# Mutations in a minibinder against a putative pre-16S rRNA nuclease

The target was a putative pre-16S rRNA nuclease from Pseudomonadota.

Target sequence: MEEAEKASQPHAGTALAFDFGEKRIGVAIGNLELGLAHPLVTLSNKNKEECLKSIARLMDEWKPVLLVVGLPVHADGTEHELTRRSRRFAHRLQARFGIRTVLEDERYTSISASSALDEASVRGRRQKQVLDQIAAQLILQSYFDQRNATT

Starting binder sequence: NIELLRELATTAQHLEFAKRMLKRREERRRRSGGDDDDEELEEEIESLEILVRYYSAKFKRTERKLEEAQQ

Computed backbone of the complex, before any changes:
């Protein structure tokens, strides 16, 4: 089953990744051939309809062929409420936009001790928004890195 | 160190992407004339400015680590 899904996954085009949160959603973008992810934008999740409109604008602008949603689980693999909500978010994306949507276990993300935001004296809500985008970048980069490790 | 060289290269790519996106968003702002519904655009520009500073600092830090490892 895993091998069949990997064989059917796109190898070219744009991917978007999402770090789902109840208040904010971090978004990252990457080229599937190049395998390098970049932070893109942070969306407010306070209003579900406005959030979906913002996501639709991203789909129109970037025309992704793959969506990746981070799956936050405890280190031992046990699930919690955000895990369930992240799965539901991924299902809504696929149902709404018809784009292949996969889940990326966040335990496999490359750990980066990137604390340069602390040094750059960016504080508060703006720092949180940028950190969400970087978290999404790590999710997408983990997807790329694991794909390459199995090929 | 190959890992530091890779980190330097990828950080440069992240920096260049952030700069390119910032330029595109600033151009969009200029064409819109600062319309009232541009609050999302202003937040996006601000985030990109932060990312440019973040990746710039990370690049310089990685450069220092590489120089120290080559002594």
């Amino acid at each position: 089953m895993e091998e069949a899904e990997k064989a059917s996954q796109p190898h070219a085009g744009t991917a978007l990744a999402f770090d789902f949160g109840e208040k904010r959603i971090g978004v990252a973008i990457g080229n599937l051939e190049l395998g390098l992810a970049h932070p893109l934008v942070t969306l407010s999740n306070k209003n579900k309809e406005e959030c979906l409109k913002s996501i639709a604008r991203l789909m129109d602008e970037w025309k992704p062929v793959l969506l990746v949603v981070g799956l936050p689980v405890h280190a031992d693999g046990t699930e919690h409420e955000l895990t369930r909500r992240s799965r539901r978010f991924a299902h809504r994306l696929q149902a709404r936009f018809g784009i292949r949507t996969v889940l990326e276990d966040e335990r496999y993300t490359s750990i980066s001790a990137s604390s340069a935001l602390d040094e750059a004296s960016v504080r508060g809500r703006r720092q949180k928004q940028v950190l969400d985008q970087i978290a999404a970048q790590l999710i997408l980069q983990s997807y790329f890195d694991q794909r390459n490790a199995t090929t | 160190n190959i890992e530091l060289l890779r980190e330097l290269a990828t950080t440069a790519q992240h920096l260049e992407f952030a700069k390119r996106m910032l330029k595109r968003r600033e151009e969009r702002r200029r064409r819109s004339g600062g319309d009232d519904d541009d609050e999302e655009l202003e937040e996006e520009i601000e985030s990109l400015e932060i990312l440019v500073r973040y990746y710039s600092a990370k690049f310089k830090r990685t450069e220092r680590k590489l120089e120290e490892a080559q002594q």

Nothing was measured in the laboratory; all structures and effects on binding are computational predictions.

## Trial 1

In silico, F17Y lowered affinity for the target sharply. F17, in the binder's first helix, had packed against target strand residues I29 and H38, whereas tyrosine reached only H38. Binder R28 also lost its salt bridge to target E61. The added hydroxyl probably fitted poorly beside the nonpolar I29.

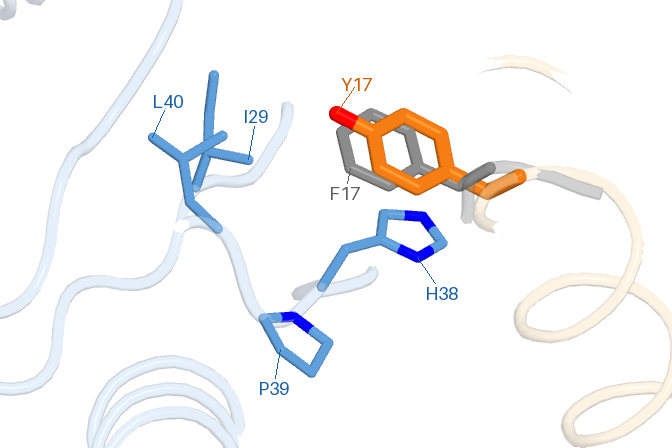
F17Y near target I29, H38, P39 and L40, with the old side chain gray, the new one orange and target residues blue. Throughout, dashed lines are the polar contacts of just the one model drawn; a bond that most other predictions lack is treated as absent in the text.

## Trial 2

T10A with H14Q gave stronger predicted binding than the running best, and both mutations were carried forward. In the first helix, T10 had only grazed target L36, while alanine packed against it. Glutamine kept the histidine's contact with L36 and its hydrogen bond to the target A37 backbone, though not its packing on H38.

Elsewhere, binder E43 gained packing and a salt bridge with target R126, and binder Y54 reached target A120, while salt bridges to target E61 and R57 were lost. A closer fit around L36 may have helped, but neither mutation was tested alone.

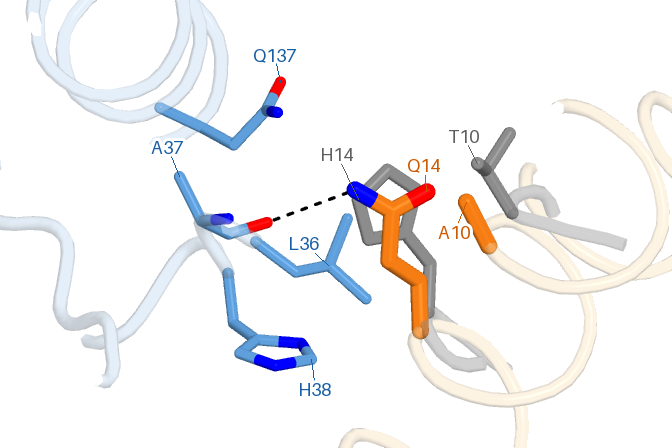
T10A and H14Q near target L36, A37, H38 and Q137.

## Trial 3

I2E with Y55F left the binder's predicted potency about equal to that of the running best, and neither was kept. Position 2 made no lasting target contact with either side chain. In the second helix, phenylalanine packed on target P39 as tyrosine had, suggesting that the ring mattered more than its hydroxyl.

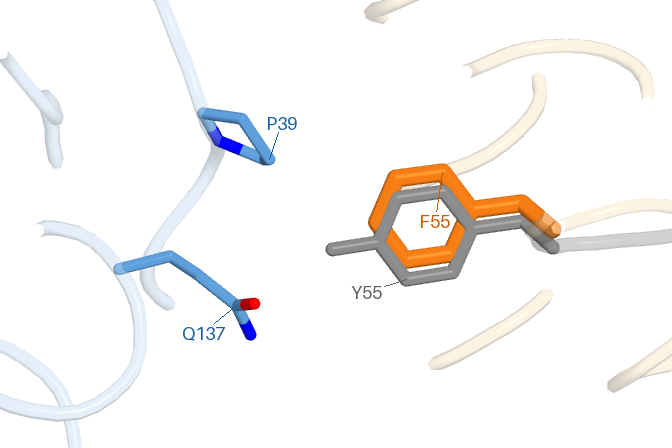
Y55F near target P39 and Q137.

## Trial 4

S32N, compared with the running best, was predicted to preserve affinity and was not retained. Neither serine nor asparagine at this first-helix position engaged the target consistently.

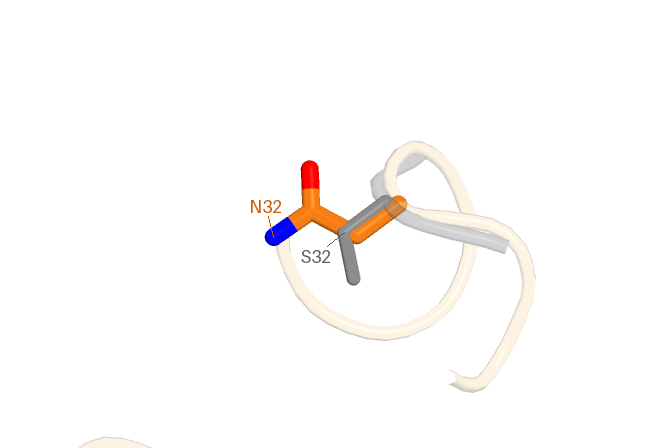
S32N, with no target residue close enough to be drawn.

## Trial 5

In silico, Y54M greatly lowered affinity and was discarded. From the second helix, Y54 had covered a nonpolar helical patch formed by target A116, L117, A120 and I134. Methionine kept A120 and I134 and reached the loop residue V122, but lost A116 and L117. Binder E43 also parted from target R126, although binder Y55 gained a hydrogen bond to target Q137. A narrow, flexible chain apparently could not replace the broad aromatic ring.

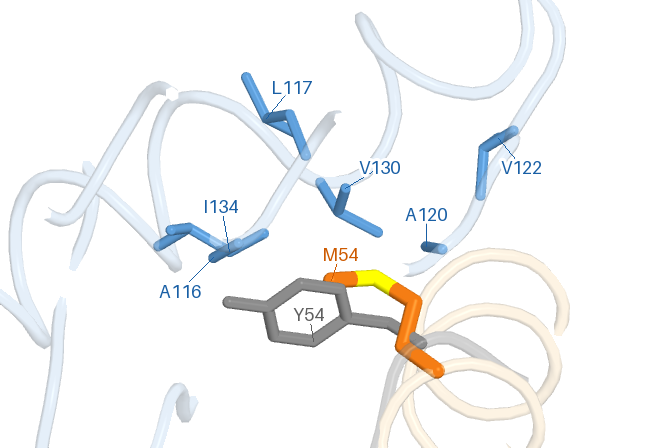
Y54M near target A116, L117, A120, V122, V130 and I134.

## Trial 6

For S47E with I50W, predicted binding was far weaker than for the running best, and the pair was rejected. In the second helix, S47 had lightly touched target R126, Q129, V130 and Q133, while I50 had packed against V122, R126 and V130. The mutant could not be placed reliably on the target, so its contacts were unknown. Two larger side chains may have crowded this surface, but their effects could not be separated.

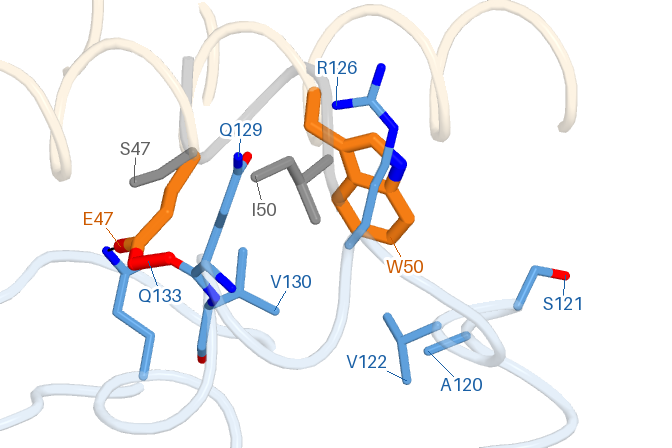
S47E and I50W near target A120, S121, V122, R126, Q129, V130 and Q133.

## Trial 7

R24E left the modelled binder about as potent as the running best and was not adopted. The charge reversal in the first helix removed a salt bridge to target E61, and binder Y54 lost contact with target A120. The salt bridge probably contributed little, as is common for ion pairs exposed to water.

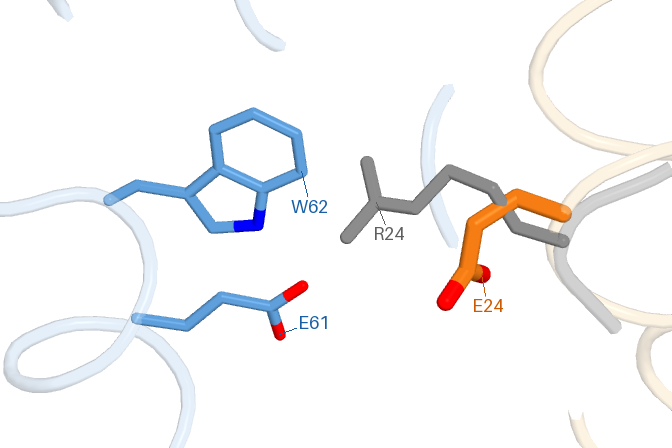
R24E near target E61 and W62.

## Trial 8

N1S was predicted to preserve the affinity of the running best, which stayed in place. The binder's N-terminal residue made no persistent target contact before or after the mutation.

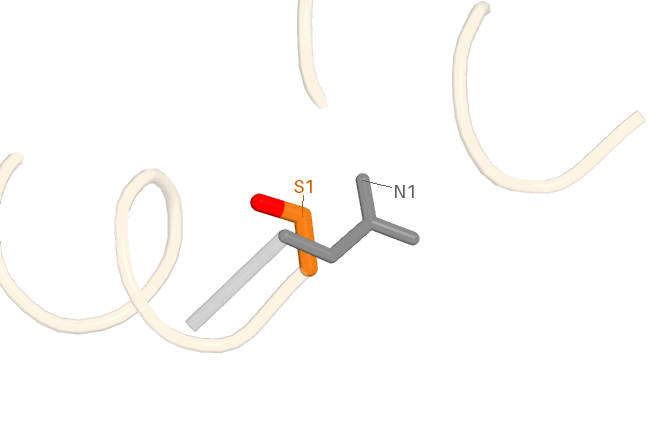
N1S, with no target residue near enough to be shown.

## Trial 9

In silico, Q14L with Y54I lowered affinity, and both were dropped. Leucine packed on target H38 but lost L36 and the hydrogen bond to the A37 backbone, which its side chain cannot form. Isoleucine touched only target A120 and V122, giving up A116, L117 and I134. Binder E43 and E46 also lost contacts with target R126. Either the missing hydrogen bond or the reduced nonpolar coverage could have accounted for the decline.

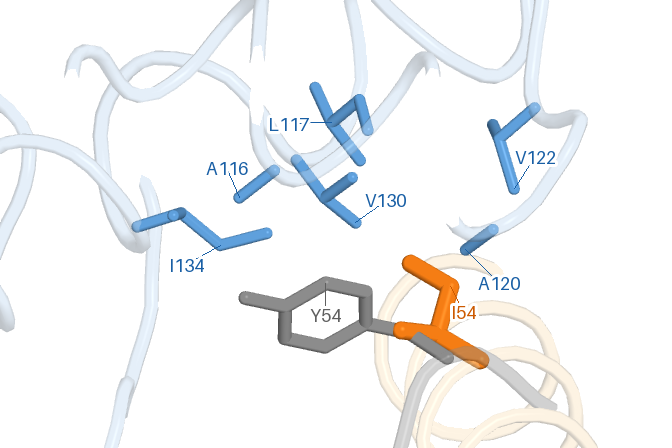
Y54I near target A116, L117, A120, V122, V130 and I134.

## Trial 10

For E46Q, computed binding was stronger than for the running best, and the mutation was carried forward. E46, in the second helix, had formed salt bridges with target R125 and R126 and packed on R126. Glutamine instead hydrogen-bonded to target Q129. Binder I50 gained packing on Q129 and binder Y54 on target V122, while the binder's R24 and E43 lost their salt bridges.

A neutral side chain may have let the helix settle more favorably, at a lower cost in shedding water. The contacts alone did not establish this.

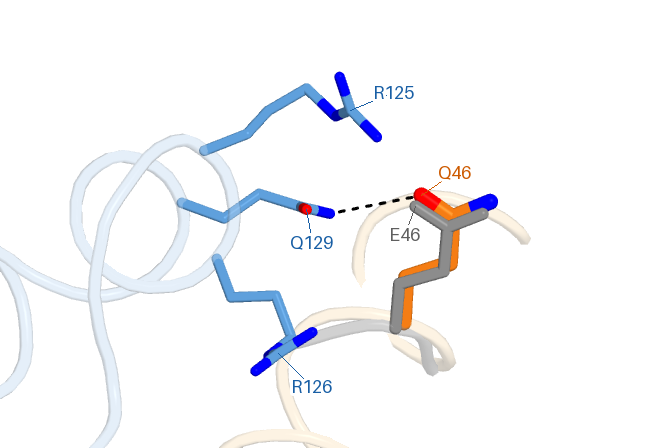
E46Q near target R125, R126 and Q129.

## Trial 11

D38A with Y54V was predicted to make the binder less potent than the running best, and neither was kept. Loop position 38 had no stable target contact in either form. Valine retained only target A120, losing A116, L117, V122 and I134. Binder I50 gained packing on V122 and binder R61 a salt bridge to target E119, evidently without compensating. The smaller side chain at 54 was the likelier cause, consistent with Y54M, although it was not tested alone.

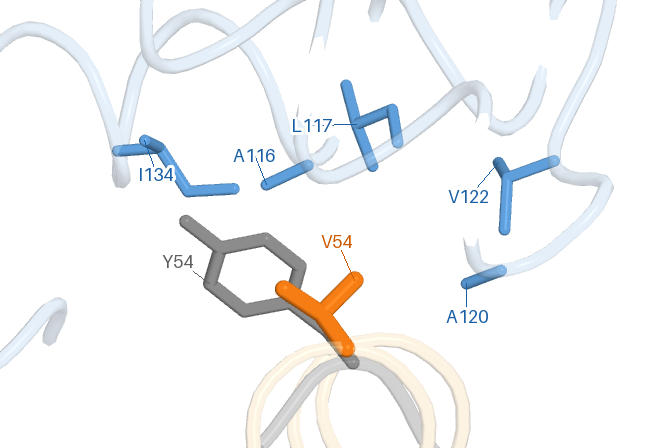
Y54V near target A116, L117, A120, V122 and I134.

## Trial 12

Q13M with F59Y, compared with the running best, was expected to preserve affinity, and the pair was not taken up. In the first helix, methionine packed on target L36 as glutamine had, so greater hydrophobicity brought no evident benefit. Position 59, in the second helix, remained out of regular contact.

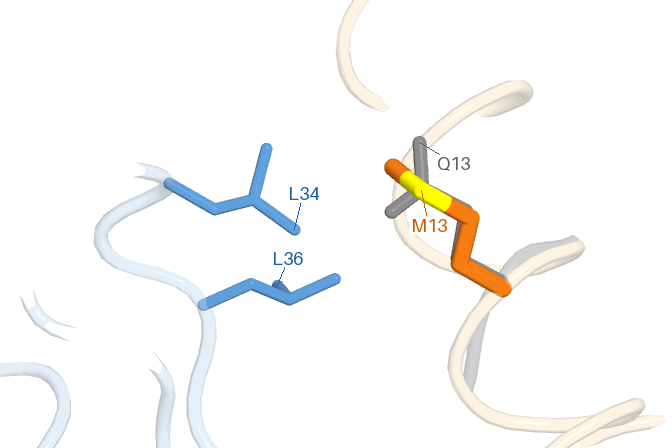
Q13M near target L34 and L36.

## Trial 13

In silico, I50Y with Y55F lowered affinity substantially, and both were rejected. I50 had packed against target R126, Q129 and V130. Tyrosine kept V130 but otherwise shifted to L117, A120 and V122, hydrogen-bonding to the L117 backbone. F55 still packed on target P39. Binder R61 gained a salt bridge to target E119, but binder Q46, Y54 and A57 lost contacts with target Q129, V122 and A120, respectively.

Because Y55F had been tolerated in trial 3, I50Y was the more probable cause. Its ring seemed to intrude on surface already used by neighboring binder residues.

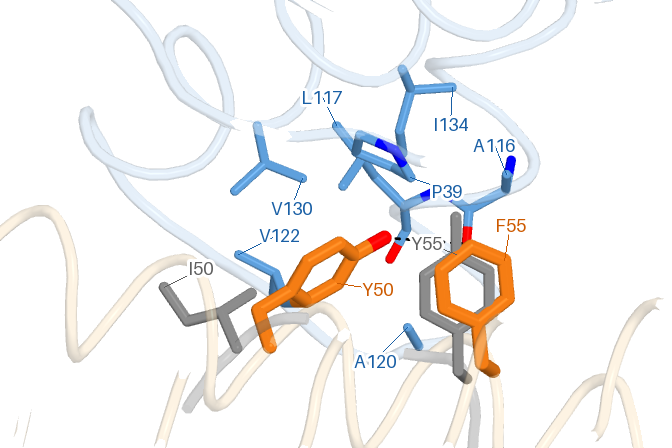
I50Y and Y55F near target P39, A116, L117, A120, V122, V130 and I134.

## Trial 14

Q46N with R53K gave predicted binding roughly equivalent to the running best, which was retained. The shorter asparagine only brushed target Q129, without the hydrogen bond. R53, in the second helix, had placed a positive charge near target R126, whereas lysine made no sustained contact. Either the hydrogen bond was dispensable, or relief of that repulsion offset its loss.

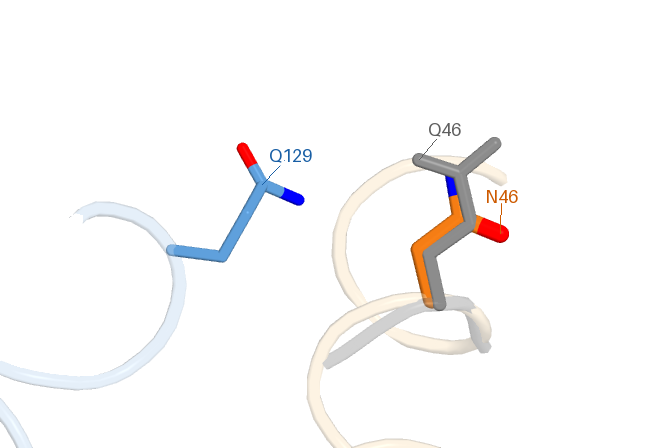
Q46N near target Q129.

## Trial 15

Y55R with R61Q was predicted to render the binder much less potent than the running best, and both were discarded. Y55 had packed on target P39, while R61, further along the second helix, had packed on target E119 and hydrogen-bonded to its backbone. No dependable bound arrangement was obtained for the mutant. Placing a charge against nonpolar P39 or shortening residue 61 could each have been responsible.

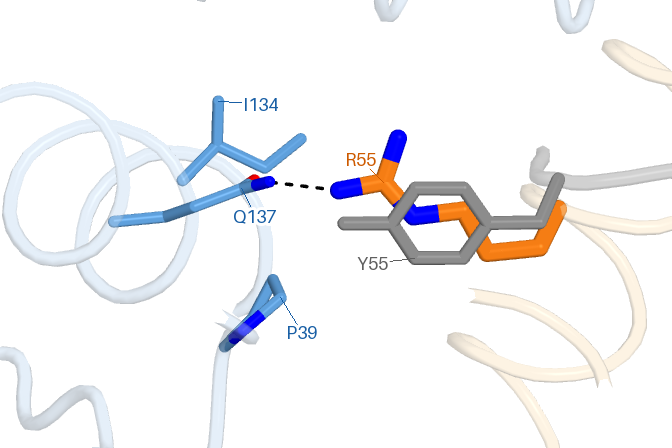
Y55R near target P39, I134 and Q137.

## Trial 16

L51V, compared with the running best, was predicted to preserve affinity and was not kept. From the second helix, leucine had packed on target P39, V130 and I134, whereas valine reached only V130. Binder Y54 lost target V122, while binder S47 gained a hydrogen bond to the target Q129 backbone, which may have offset the reduced packing.

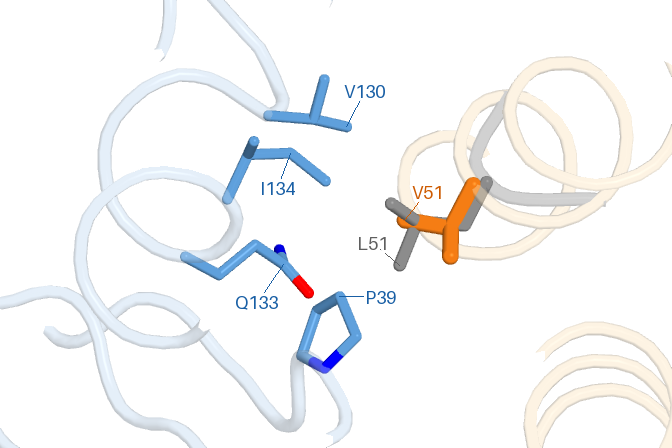
L51V near target P39, V130, Q133 and I134.

## Final design and target preferences

The best design overall came from trial 10 and carried T10A, H14Q and E46Q. It was predicted to bind more strongly than the starting design, with a confidently modelled interface.

Final binder sequence: NIELLRELAATAQQLEFAKRMLKRREERRRRSGGDDDDEELEEEIQSLEILVRYYSAKFKRTERKLEEAQQ

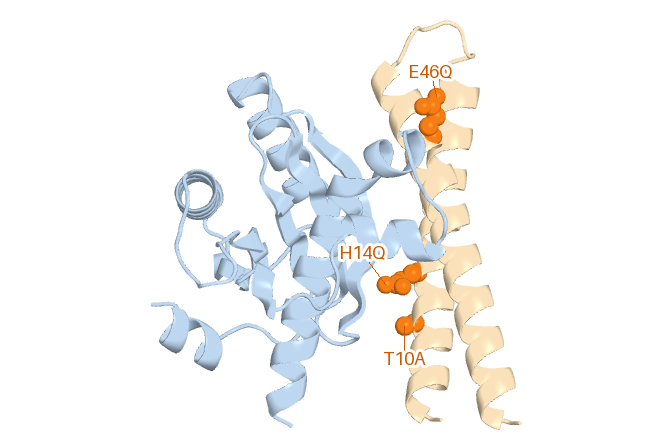
The whole final complex, with the target pale blue, the binder pale orange and side chains that differ from the start as orange spheres.

On the binder's first helix, the predictions favored phenylalanine at 17 against target I29 and H38. They also favored alanine at 10 beside target L36, together with glutamine at 14 hydrogen-bonding to the A37 backbone. Position 13 accepted glutamine or methionine, while the packing of binder M21 on target W62 went untested.

On the second helix, they favored tyrosine at 54 across target A116, L117, A120, V122 and I134, a compact aliphatic residue at 50, and leucine or valine at 51 against V130. An aromatic ring suited position 55 against target P39, and a neutral amide suited 46 near Q129. Binder R61, against target E119, was replaced only in a pair that fared poorly.

The predictions argued against tyrosine at 17, smaller aliphatic residues at 54 and, less certainly, bulky rings at 50 or a charge at 55. Salt bridges to target E61 and R126 appeared dispensable, and mutations away from the interface offered no evident gain.